# Designing a minibinder against the multidrug resistance operon repressor of Photobacterium damselae

Target, the multidrug resistance operon repressor: MEQTDFTDSLFTLVHTIKRHVYEQVEALELEVAPMHVRVLKIINKKSPHCTANDIALMLTRDKAQITRLVNTLIAQSLVEKRSNSQDRRSQFLVLTQEGEDLIKKIRVVDESIKKKMMDGLTDKELQEITAISQKMVNNLKTK

Starting minibinder: GNFEEDFEDFDEEIFDELVDEFEELREAVKENADDPDSPEYKRLMKKFQKVMALLLQMIAHFLRS

A model of the two together, with the target as the first chain:
């Protein structure tokens, strides 16, 4: 009974979040797919020493797939290559100003959604959600 | 797992993948609920509970960031 109520509540919550994210991202009219956004976020996080191999390892994808995604982003002027003096066979990837601006737009969407979700939540309630989630994860790590 | 610890940015793609898996496991658990002592049901239920915990953790970290 209570687990079914929790499951239904979580189902409603995650689908509400997904719908809000989709609607607000669509309103940005970005010309990149969701996987391209993931790649841009990784390049931004690991800047200035991000390689295609780093991205492939982080996403658990083959390097050929990542190379194609990166080439699309370069063609759109969102990413550029920089020399890697330590390994001439690989190049560093960095965001252009346009790539940085795109990531900034997405972060504005994330902050807007966060503010809406937090409206009326207390600090204690946020601490409780954090503690409950960690406890559930820890329970599932034991054999 | 690789992405549970990287919560400074909300990763919409990981979230969407977990939501899809949550839906699939919810249905698979229902389809196998006639024999809840079976090893298959127990494995499905454990996977289902793990995905729910990860979704909740991801949401909690998103709100804290």
């Amino acid at each position: 009974m209570e687990q079914t109520d929790f499951t239904d509540s979580l189902f409603t919550l995650v689908h509400t979040i997904k719908r809000h994210v989709y609607e607000q991202v669509e309103a940005l009219e970005l010309e990149v797919a969701p996987m391209h956004v993931r790649v841009l976020k990784i390049i931004n996080k690991k800047s200035p020493h991000c390689t295609a191999n780093d991205i492939a390892l982080m996403l658990t994808r083959d390097k050929a797939q990542i190379t194609r995604l990166v080439n699309t982003l370069i063609a759109q002027s969102l990413v550029e290559k920089r020399s890697n003096s330590q390994d001439r066979r690989s190049q560093f990837l960095v965001l252009t100003q346009e790539g940085e601006d795109l990531i900034k737009k997405i972060r504005v969407v994330d902050e807007s959604i966060k503010k809406k979700m937090m409206d009326g939540l207390t600090d204690k309630e946020l601490q409780e959600i954090t503690a409950i989630s960690q406890k559930m994860v820890n329970n599932l790590k034991t054999k | 797992g690789n992405f549970e610890e990287d919560f400074e940015d909300f990763d919409e793609e990981i979230f969407d993948e977990l939501v899809d898996e949550f839906e699939e496991l919810r249905e698979a658990v229902k389809e196998n609920a006639d024999d809840p002592d079976s090893p298959e049901y127990k494995r499905l239920m454990k996977k289902f509970q793990k995905v729910m915990a990860l979704l909740l953790q991801m949401i909690a970290h998103f709100l804290r960031s």

All structures and binding effects here are model predictions, and experiments might show something different.

## 1. Phe3His and Lys50Glu

In the starting binder, our first reference, Phe3 has no lasting contact with the target, and Lys50 rests against target Leu140. Introduced together, Phe3His and Lys50Glu are predicted to be neutral for binding. His3 stays out of contact and Glu50 still meets Leu140, so that contact probably depends on the side chain's carbon stem more than its charge. The reference stays.

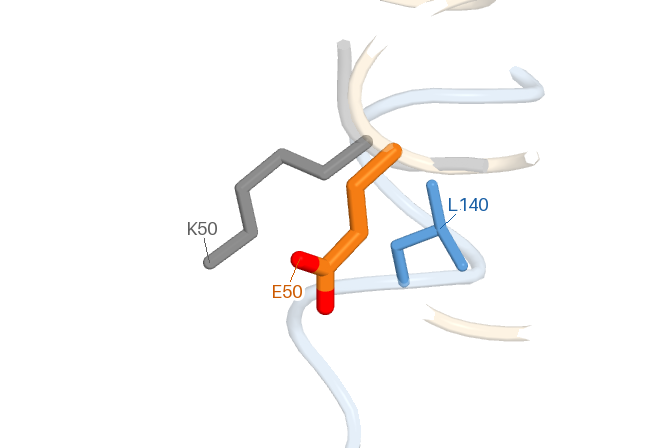
Binder Lys50Glu beside target Leu140, with the old side chain gray, the new one orange and target residues blue. Each close-up shows one of several predicted models, with close polar atoms joined by dashes; the text follows the consensus of the predictions, so the two can differ.

## 2. Asp6Glu and Ile59Asn

Binder Asp6 lies off the interface, while Ile59 sits against target Leu13 and Ile17. These mutations are expected to lower affinity. Glu6 also makes no contact, and Asn59 only grazes target Leu13, Ile17 and Met117. The likely cause is a polar amide standing in a hydrophobic patch that isoleucine used to cover.

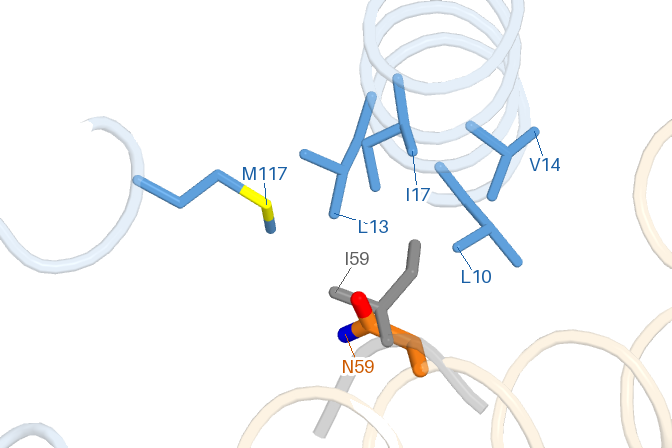
Ile59Asn with target Leu10, Leu13, Val14, Ile17 and Met117.

## 3. Phe22Met, Ala60Ile and Leu63Val

Binder Phe22 covers target Thr7, Phe11 and Val14; Ala60 touches target Ile129; and Leu63 meets target Met117, Met118 and Leu126. Against the reference, this mutant is predicted to bind worse. Ile60 adds a contact with Thr130, but Met22 loses Thr7 and Val63 no longer reaches Leu126. Thinner hydrophobic coverage may be responsible, or crowding at position 60.

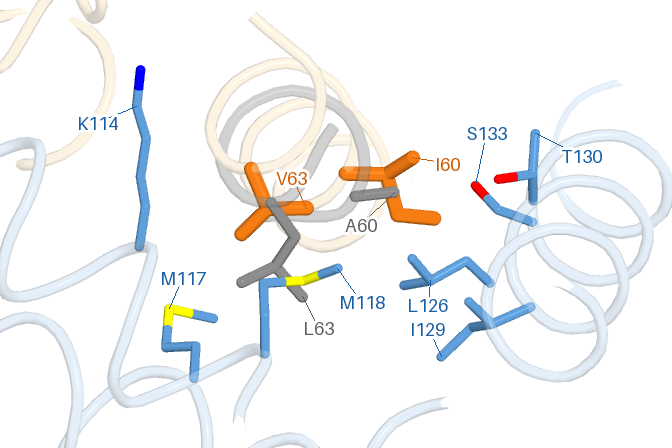
Leu63Val and Ala60Ile near target Met117, Met118, Leu126, Ile129 and Thr130.

## 4. Glu13Phe, Gln49Asn and Leu63Ile

Binder Glu13 lies against target Arg38, Gln49 brushes target Gln3 and Leu140, and Leu63 occupies the patch around target Met118. The combination is predicted to be a neutral change, so it is not kept. Phe13 adds target Met35, and Asn49 remains peripheral. Unlike valine, Ile63 preserves the contacts with Met117, Met118 and Leu126, suggesting that a branched side chain of leucine's size suffices.

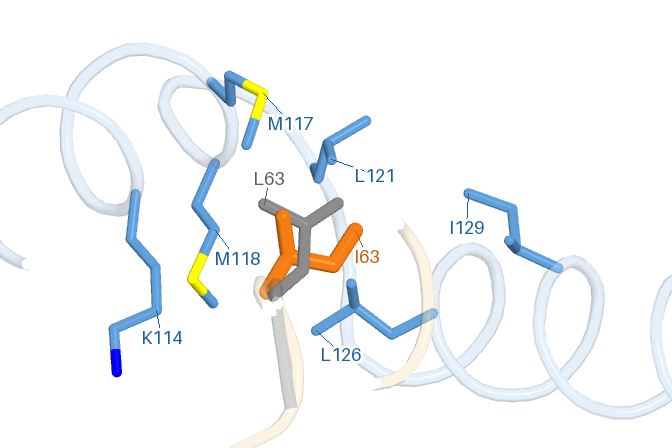
Leu63Ile among target Lys114, Met117, Met118, Leu121, Leu126 and Ile129.

## 5. Met52Gln and Gln57His

In the binder's third helix, Met52 touches target Phe6, Thr7 and Leu10, and Gln57 touches target Val137. The pair is expected to raise affinity, and this mutant becomes the reference. Gln52 stays against Phe6 and Leu10 while hydrogen bonding to Thr7, and His57 spreads across target Ser133, Gln134 and Val137. Both seem suited to surfaces that mix polar and nonpolar groups, though their contributions cannot be separated.

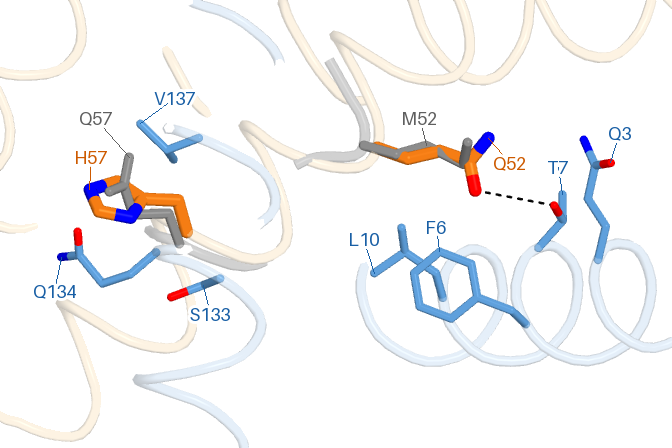
Met52Gln and Gln57His with target Phe6, Thr7, Leu10, Ser133, Gln134 and Val137.

## 6. Arg26Leu and Leu55Met

Binder Arg26 forms a salt bridge with target Asp8 and leans on target Phe11, while Leu55 contacts target Val14. The mutant is predicted to bind less well than the reference. Leu26 keeps Phe11 but gives up the salt bridge, and Met55 still touches Val14. Either the shorter, uncharged residue at 26 or a poorer fit of flexible methionine at 55 could explain the loss.

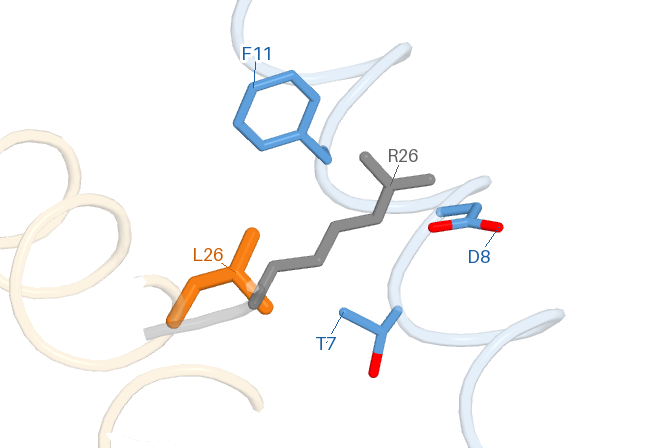
Arg26Leu beside target Thr7, Asp8 and Phe11.

## 7. Glu12Trp and Phe62Val

Binder Glu12 touches target Val21, and Phe62 lies across target Asp110, Lys114 and Met117. Together, these mutations are a predicted setback for binding. Trp12 reaches target Ile17, Val21 and Ile113 and hydrogen bonds to Asp110, whereas Val62 retains only Lys114. Losing the broad ring at 62 plausibly outweighs anything the tryptophan adds.

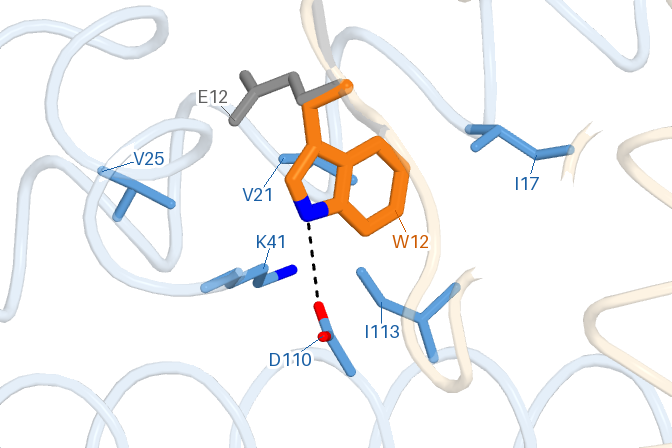
Glu12Trp with target Ile17, Val21, Val25, Lys41, Asp110 and Ile113.

## 8. Asp20Gly and Gln49Arg

Binder Asp20 makes a salt bridge with target Lys18, and Gln49 skims target Gln3. These mutations are expected to leave affinity intact, and the reference stands. Gly20 loses its partner, Arg49 only brushes Gln3 and target Leu140, and binder Gln52 loses its hydrogen bond to target Thr7. Neither polar link appears essential, perhaps because water competes well for such groups.

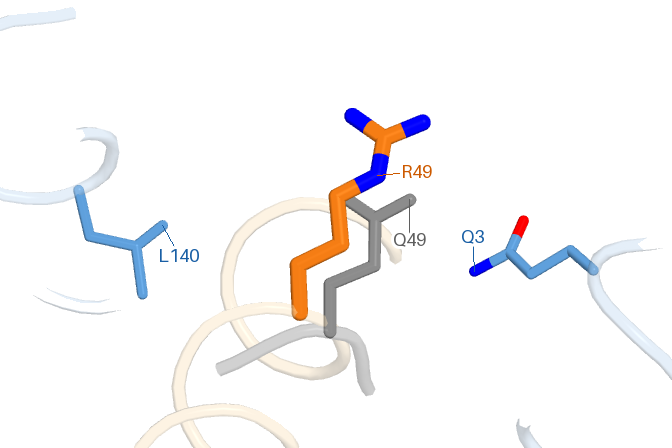
Gln49Arg near target Gln3 and Leu140.

## 9. Asp9Tyr, Leu55Trp and Arg64Tyr

In the reference, Asp9 has no persistent target partner, Leu55 sits against target Val14, and Arg64 against target Thr130. This mutant is predicted to bind far worse. No reliable bound arrangement emerges, so there are no new contacts to inspect. Tryptophan may be too bulky for the space beside Val14, but the tyrosines could also contribute.

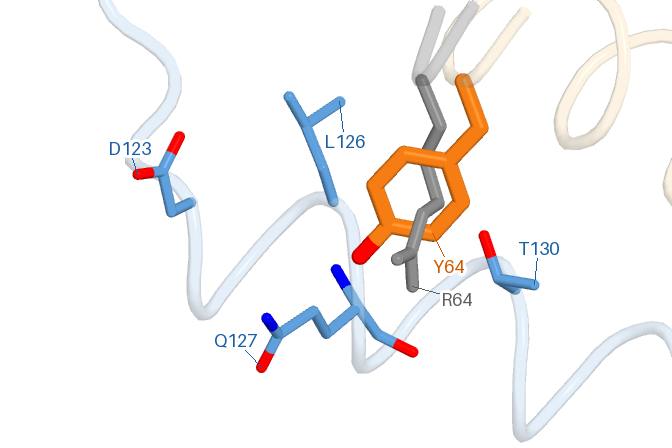
Arg64Tyr with target Asp123, Leu126, Gln127 and Thr130.

## 10. Asp9Ser, Ala60Lys and Leu63Trp

Binder Asp9 is again without a firm contact, Ala60 faces target Ile129, and Leu63 meets target Met117, Met118 and Leu126. Introduced together, the mutations are a major predicted setback, and the binder cannot be placed with confidence. A long, charged lysine and a large indole ring could each disrupt this closely fitted hydrophobic region.

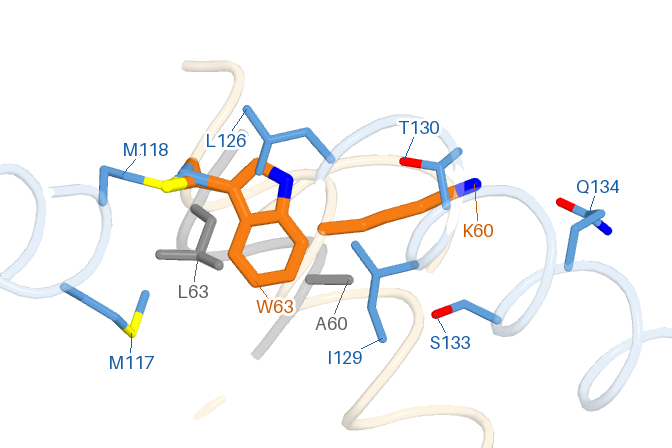
Leu63Trp and Ala60Lys near target Met117, Met118, Leu126, Ile129 and Thr130.

## 11. Phe48Lys and Leu55Glu

Binder Phe48 contacts target Thr7, and Leu55 contacts target Val14. The pair is expected to lower affinity sharply, leaving no trustworthy model of the complex. Both mutations put charge where hydrophobic side chains stood. Burying a carboxylate against valine would be costly, and the binder's own core might suffer too.

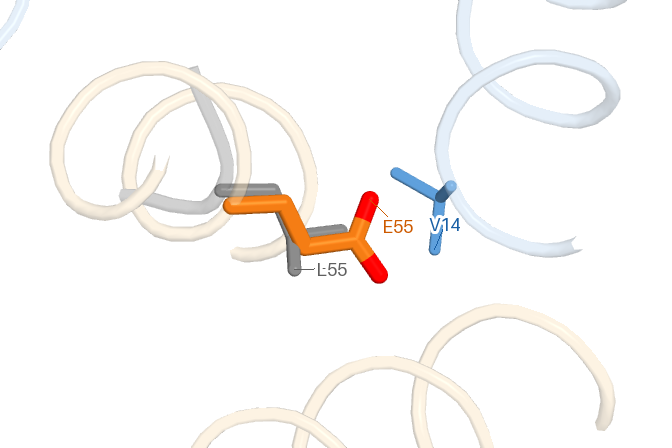
Leu55Glu beside target Val14.

## 12. Glu12Asp, Arg26Lys and Ile59Asp

Binder Glu12 touches target Val21, Arg26 engages target Asp8 and Phe11, and Ile59 covers target Leu13 and Ile17. Predicted binding is much worse than for the reference, and the binder's position is uncertain. The first two mutations conserve charge, which makes Asp59 the main suspect. As with asparagine in mutant 2, a polar group would face hydrocarbon, this time carrying a full charge.

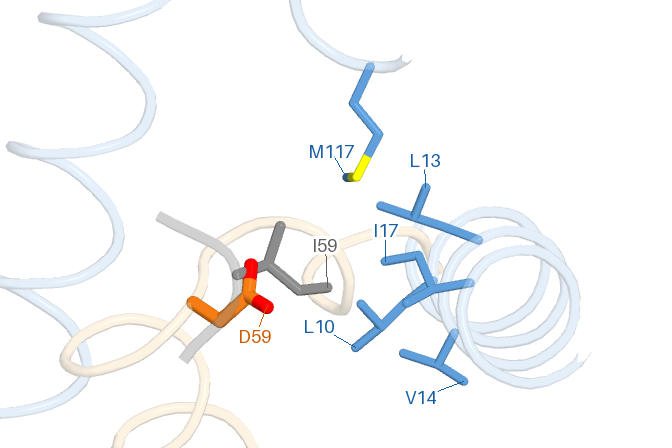
Ile59Asp laid onto the reference's pose, with target Leu10, Leu13, Val14, Ile17 and Met117.

## 13. Glu4Ser, Ile14Thr and Glu23Gly

These binder residues make only glancing contacts: Glu4 with target Lys141, Ile14 with target Arg38, and Glu23 with target Phe11 and His15. The mutations are predicted to be neutral and are not carried forward. Ser4 is out of contact, Thr14 hydrogen bonds to Arg38, and Gly23 just skirts Phe11. There was probably little to lose here, and the added hydrogen bond brings no evident net gain.

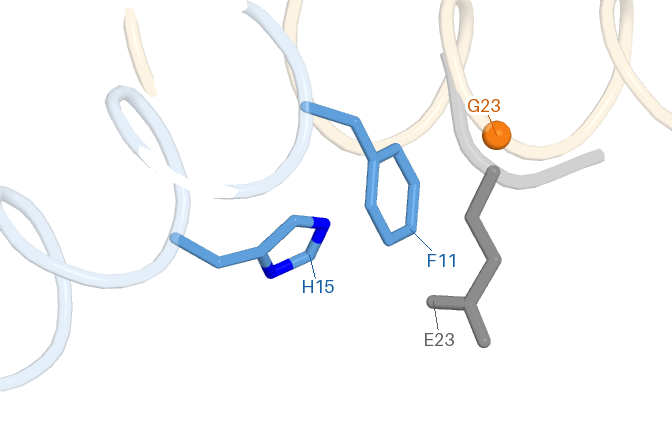
Glu23Gly near target Phe11 and His15.

## 14. Glu12Pro, Glu17Asp and His57Asn

Binder Glu12 meets target Val21, Glu17 has no stable contact, and His57 spans target Ser133, Gln134 and Val137. This set is expected to reduce affinity. Pro12 leaves Val21 and only grazes target Lys41, Asp17 remains unengaged, and Asn57 loses Gln134. Reduced coverage at 12 and 57 is a reasonable explanation, and proline may also alter the start of the binder's second helix.

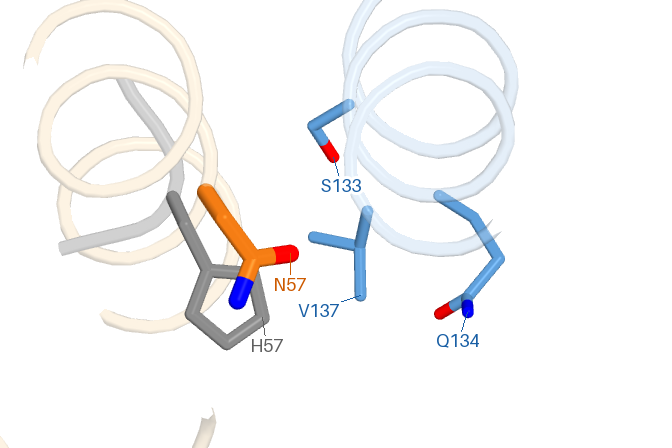
His57Asn with target Ser133, Gln134 and Val137.

## 15. Glu12Trp, Met45Ser and Lys50Phe

Binder Glu12 rests on target Val21, Met45 is off the interface, and Lys50 rests on target Leu140. The mutant is predicted to bind better than the reference and takes its place. Trp12 contacts target Ile17 and Val21 and hydrogen bonds to target Asp110, Phe50 lies against Leu140, and Ser45 makes no contact.

Tryptophan suits such a site because its ring covers nonpolar surface while its NH donates a hydrogen bond. The gain cannot be assigned to it alone, but its presence here supports blaming Phe62Val in mutant 7.

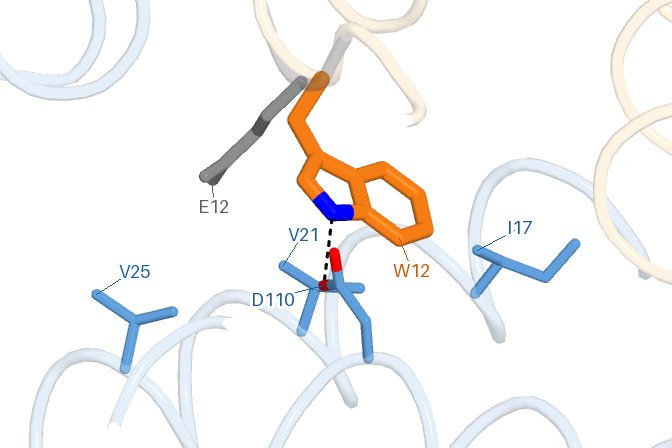
Glu12Trp with target Ile17, Val21, Val25 and Asp110.

## 16. Val19Trp and Leu63Met

Binder Val19 touches target Val14, and Leu63 touches target Met117, Met118 and Leu126. Introduced into the new reference, these mutations are a predicted setback. Both extend their reach, Trp19 to target Phe11 and Lys18, and Met63 to target Ile129. However, binder Phe15 loses target Ile17, Phe22 loses Val14, and Asp20 loses its salt bridge. The bulky tryptophan may be pushing its neighbors out of place.

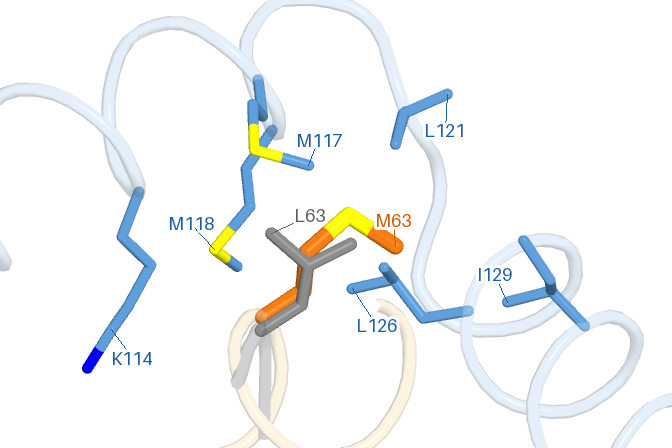
Leu63Met among target Lys114, Met117, Met118, Leu121, Leu126 and Ile129.

## 17. Glu13Tyr, Asp20Gly and Phe48Tyr

Binder Glu13 contacts target Arg38, Asp20 pairs with target Lys18, and Phe48 meets target Thr7. The mutations are expected to leave affinity about the same, so the reference is retained. Tyr13 adds target Pro34 and Met35 and a hydrogen bond to target Arg61, Gly20 drops the salt bridge, and Tyr48 keeps Thr7. As in mutant 4, a ring at 13 enlarges the interface without a net benefit, and the contacts do not show why.

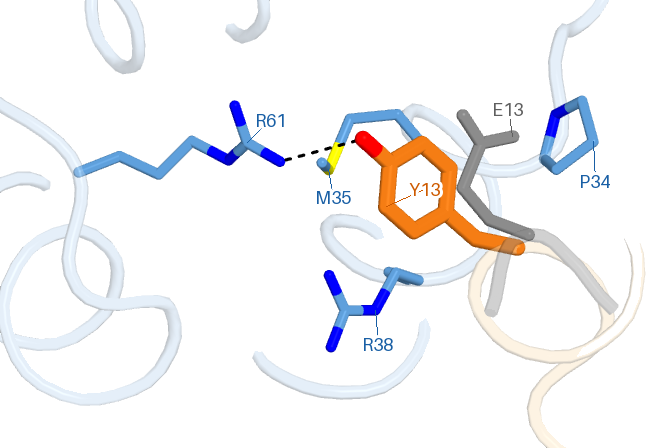
Glu13Tyr with target Pro34, Met35, Arg38 and Arg61.

## 18. Asp16Glu and Arg26Met

Binder Asp16 lightly touches target Lys18, while Arg26 bridges to target Asp8 and lies on target Phe11. The mutant is predicted to be equivalent to the reference and is not adopted. Glu16 settles against Lys18, and Met26 keeps Phe11 without the salt bridge. Unless Glu16 compensates, that bridge is dispensable, which shifts suspicion in mutant 6 toward Leu55Met.

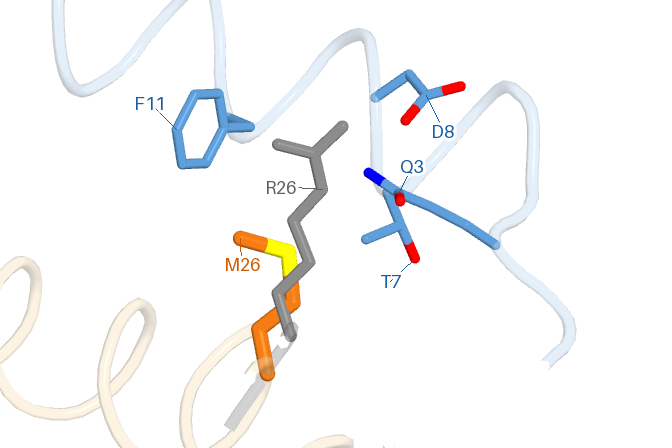
Arg26Met beside target Gln3, Thr7, Asp8 and Phe11.

## 19. Asp11Asn, Leu55Val and Leu63Gly

Binder Asp11 forms a salt bridge with target Arg38, Leu55 contacts target Val14, and Leu63 covers target Met117, Met118 and Leu126. Together, these mutations are a large predicted setback. Asn11 touches Arg38 without the charge pairing, Val55 trades Val14 for target Leu10, and Gly63 scarcely meets the target. Glycine probably leaves the hydrophobic patch unfilled and loosens the helix, though the other losses may add to the damage.

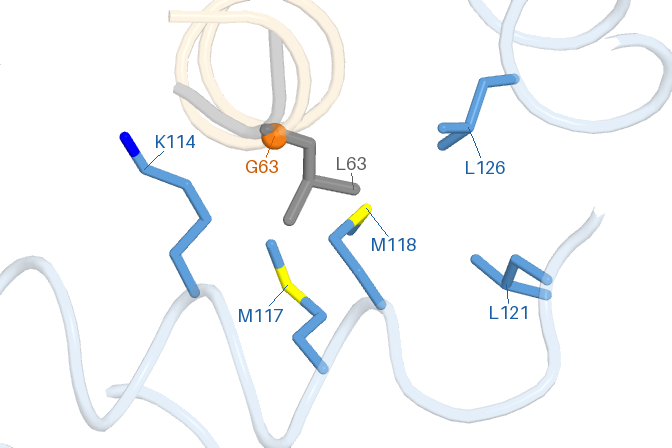
Leu63Gly with target Lys114, Met117, Met118, Leu121 and Leu126.

## What this target wants from a binder

The best design is mutant 15, which carries Glu12Trp, Met45Ser, Lys50Phe, Met52Gln and Gln57His and is predicted to bind better than the starting binder.

Final sequence: GNFEEDFEDFDWEIFDELVDEFEELREAVKENADDPDSPEYKRLSKKFQFVQALLLHMIAHFLRS

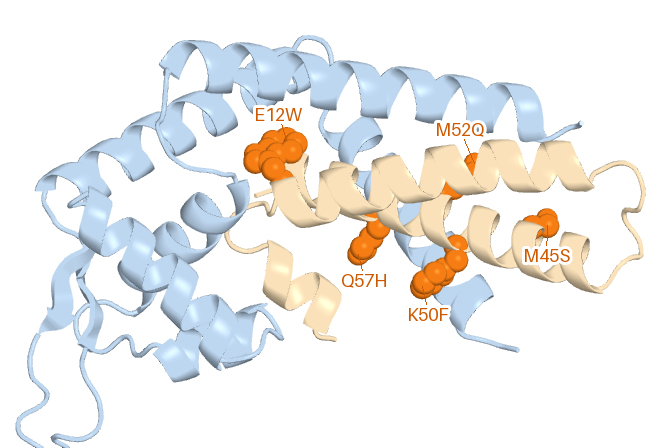
The final complex, with the target pale blue, the binder pale orange and side chains that differ from the start as orange spheres.

The predictions favor a closely fitted hydrophobic center, though every mutant combines mutations, so individual roles are inferred. Binder Leu55 and Ile59 cover target Val14, Leu13 and Ile17, supported by binder Phe15, Val19 and Phe22. Near the binder's C-terminus, the predictions favor a ring at 62 against target Lys114 and Met117, a small residue at 60 against target Ile129, and leucine or isoleucine at 63 to reach target Met117, Met118 and Leu126.

Around that center, they favor side chains matched to mixed surfaces: binder Trp12 between target Ile17, Val21 and Asp110, Gln52 by target Phe6 and Thr7, and His57 along target Ser133, Gln134 and Val137. Binder Phe50 accompanies the predicted gain, although its contact with target Leu140 also tolerates charged residues. Binder positions 13 and 49 are permissive, and the salt bridges from 20 and 26 appear optional.

The changes to avoid, by these predictions, are polar or charged residues at binder positions 55 and 59, smaller side chains at 55, 62 and 63, and tryptophan at 19, 55 or 63. Extra contacts seem to help only when the existing hydrophobic fit survives.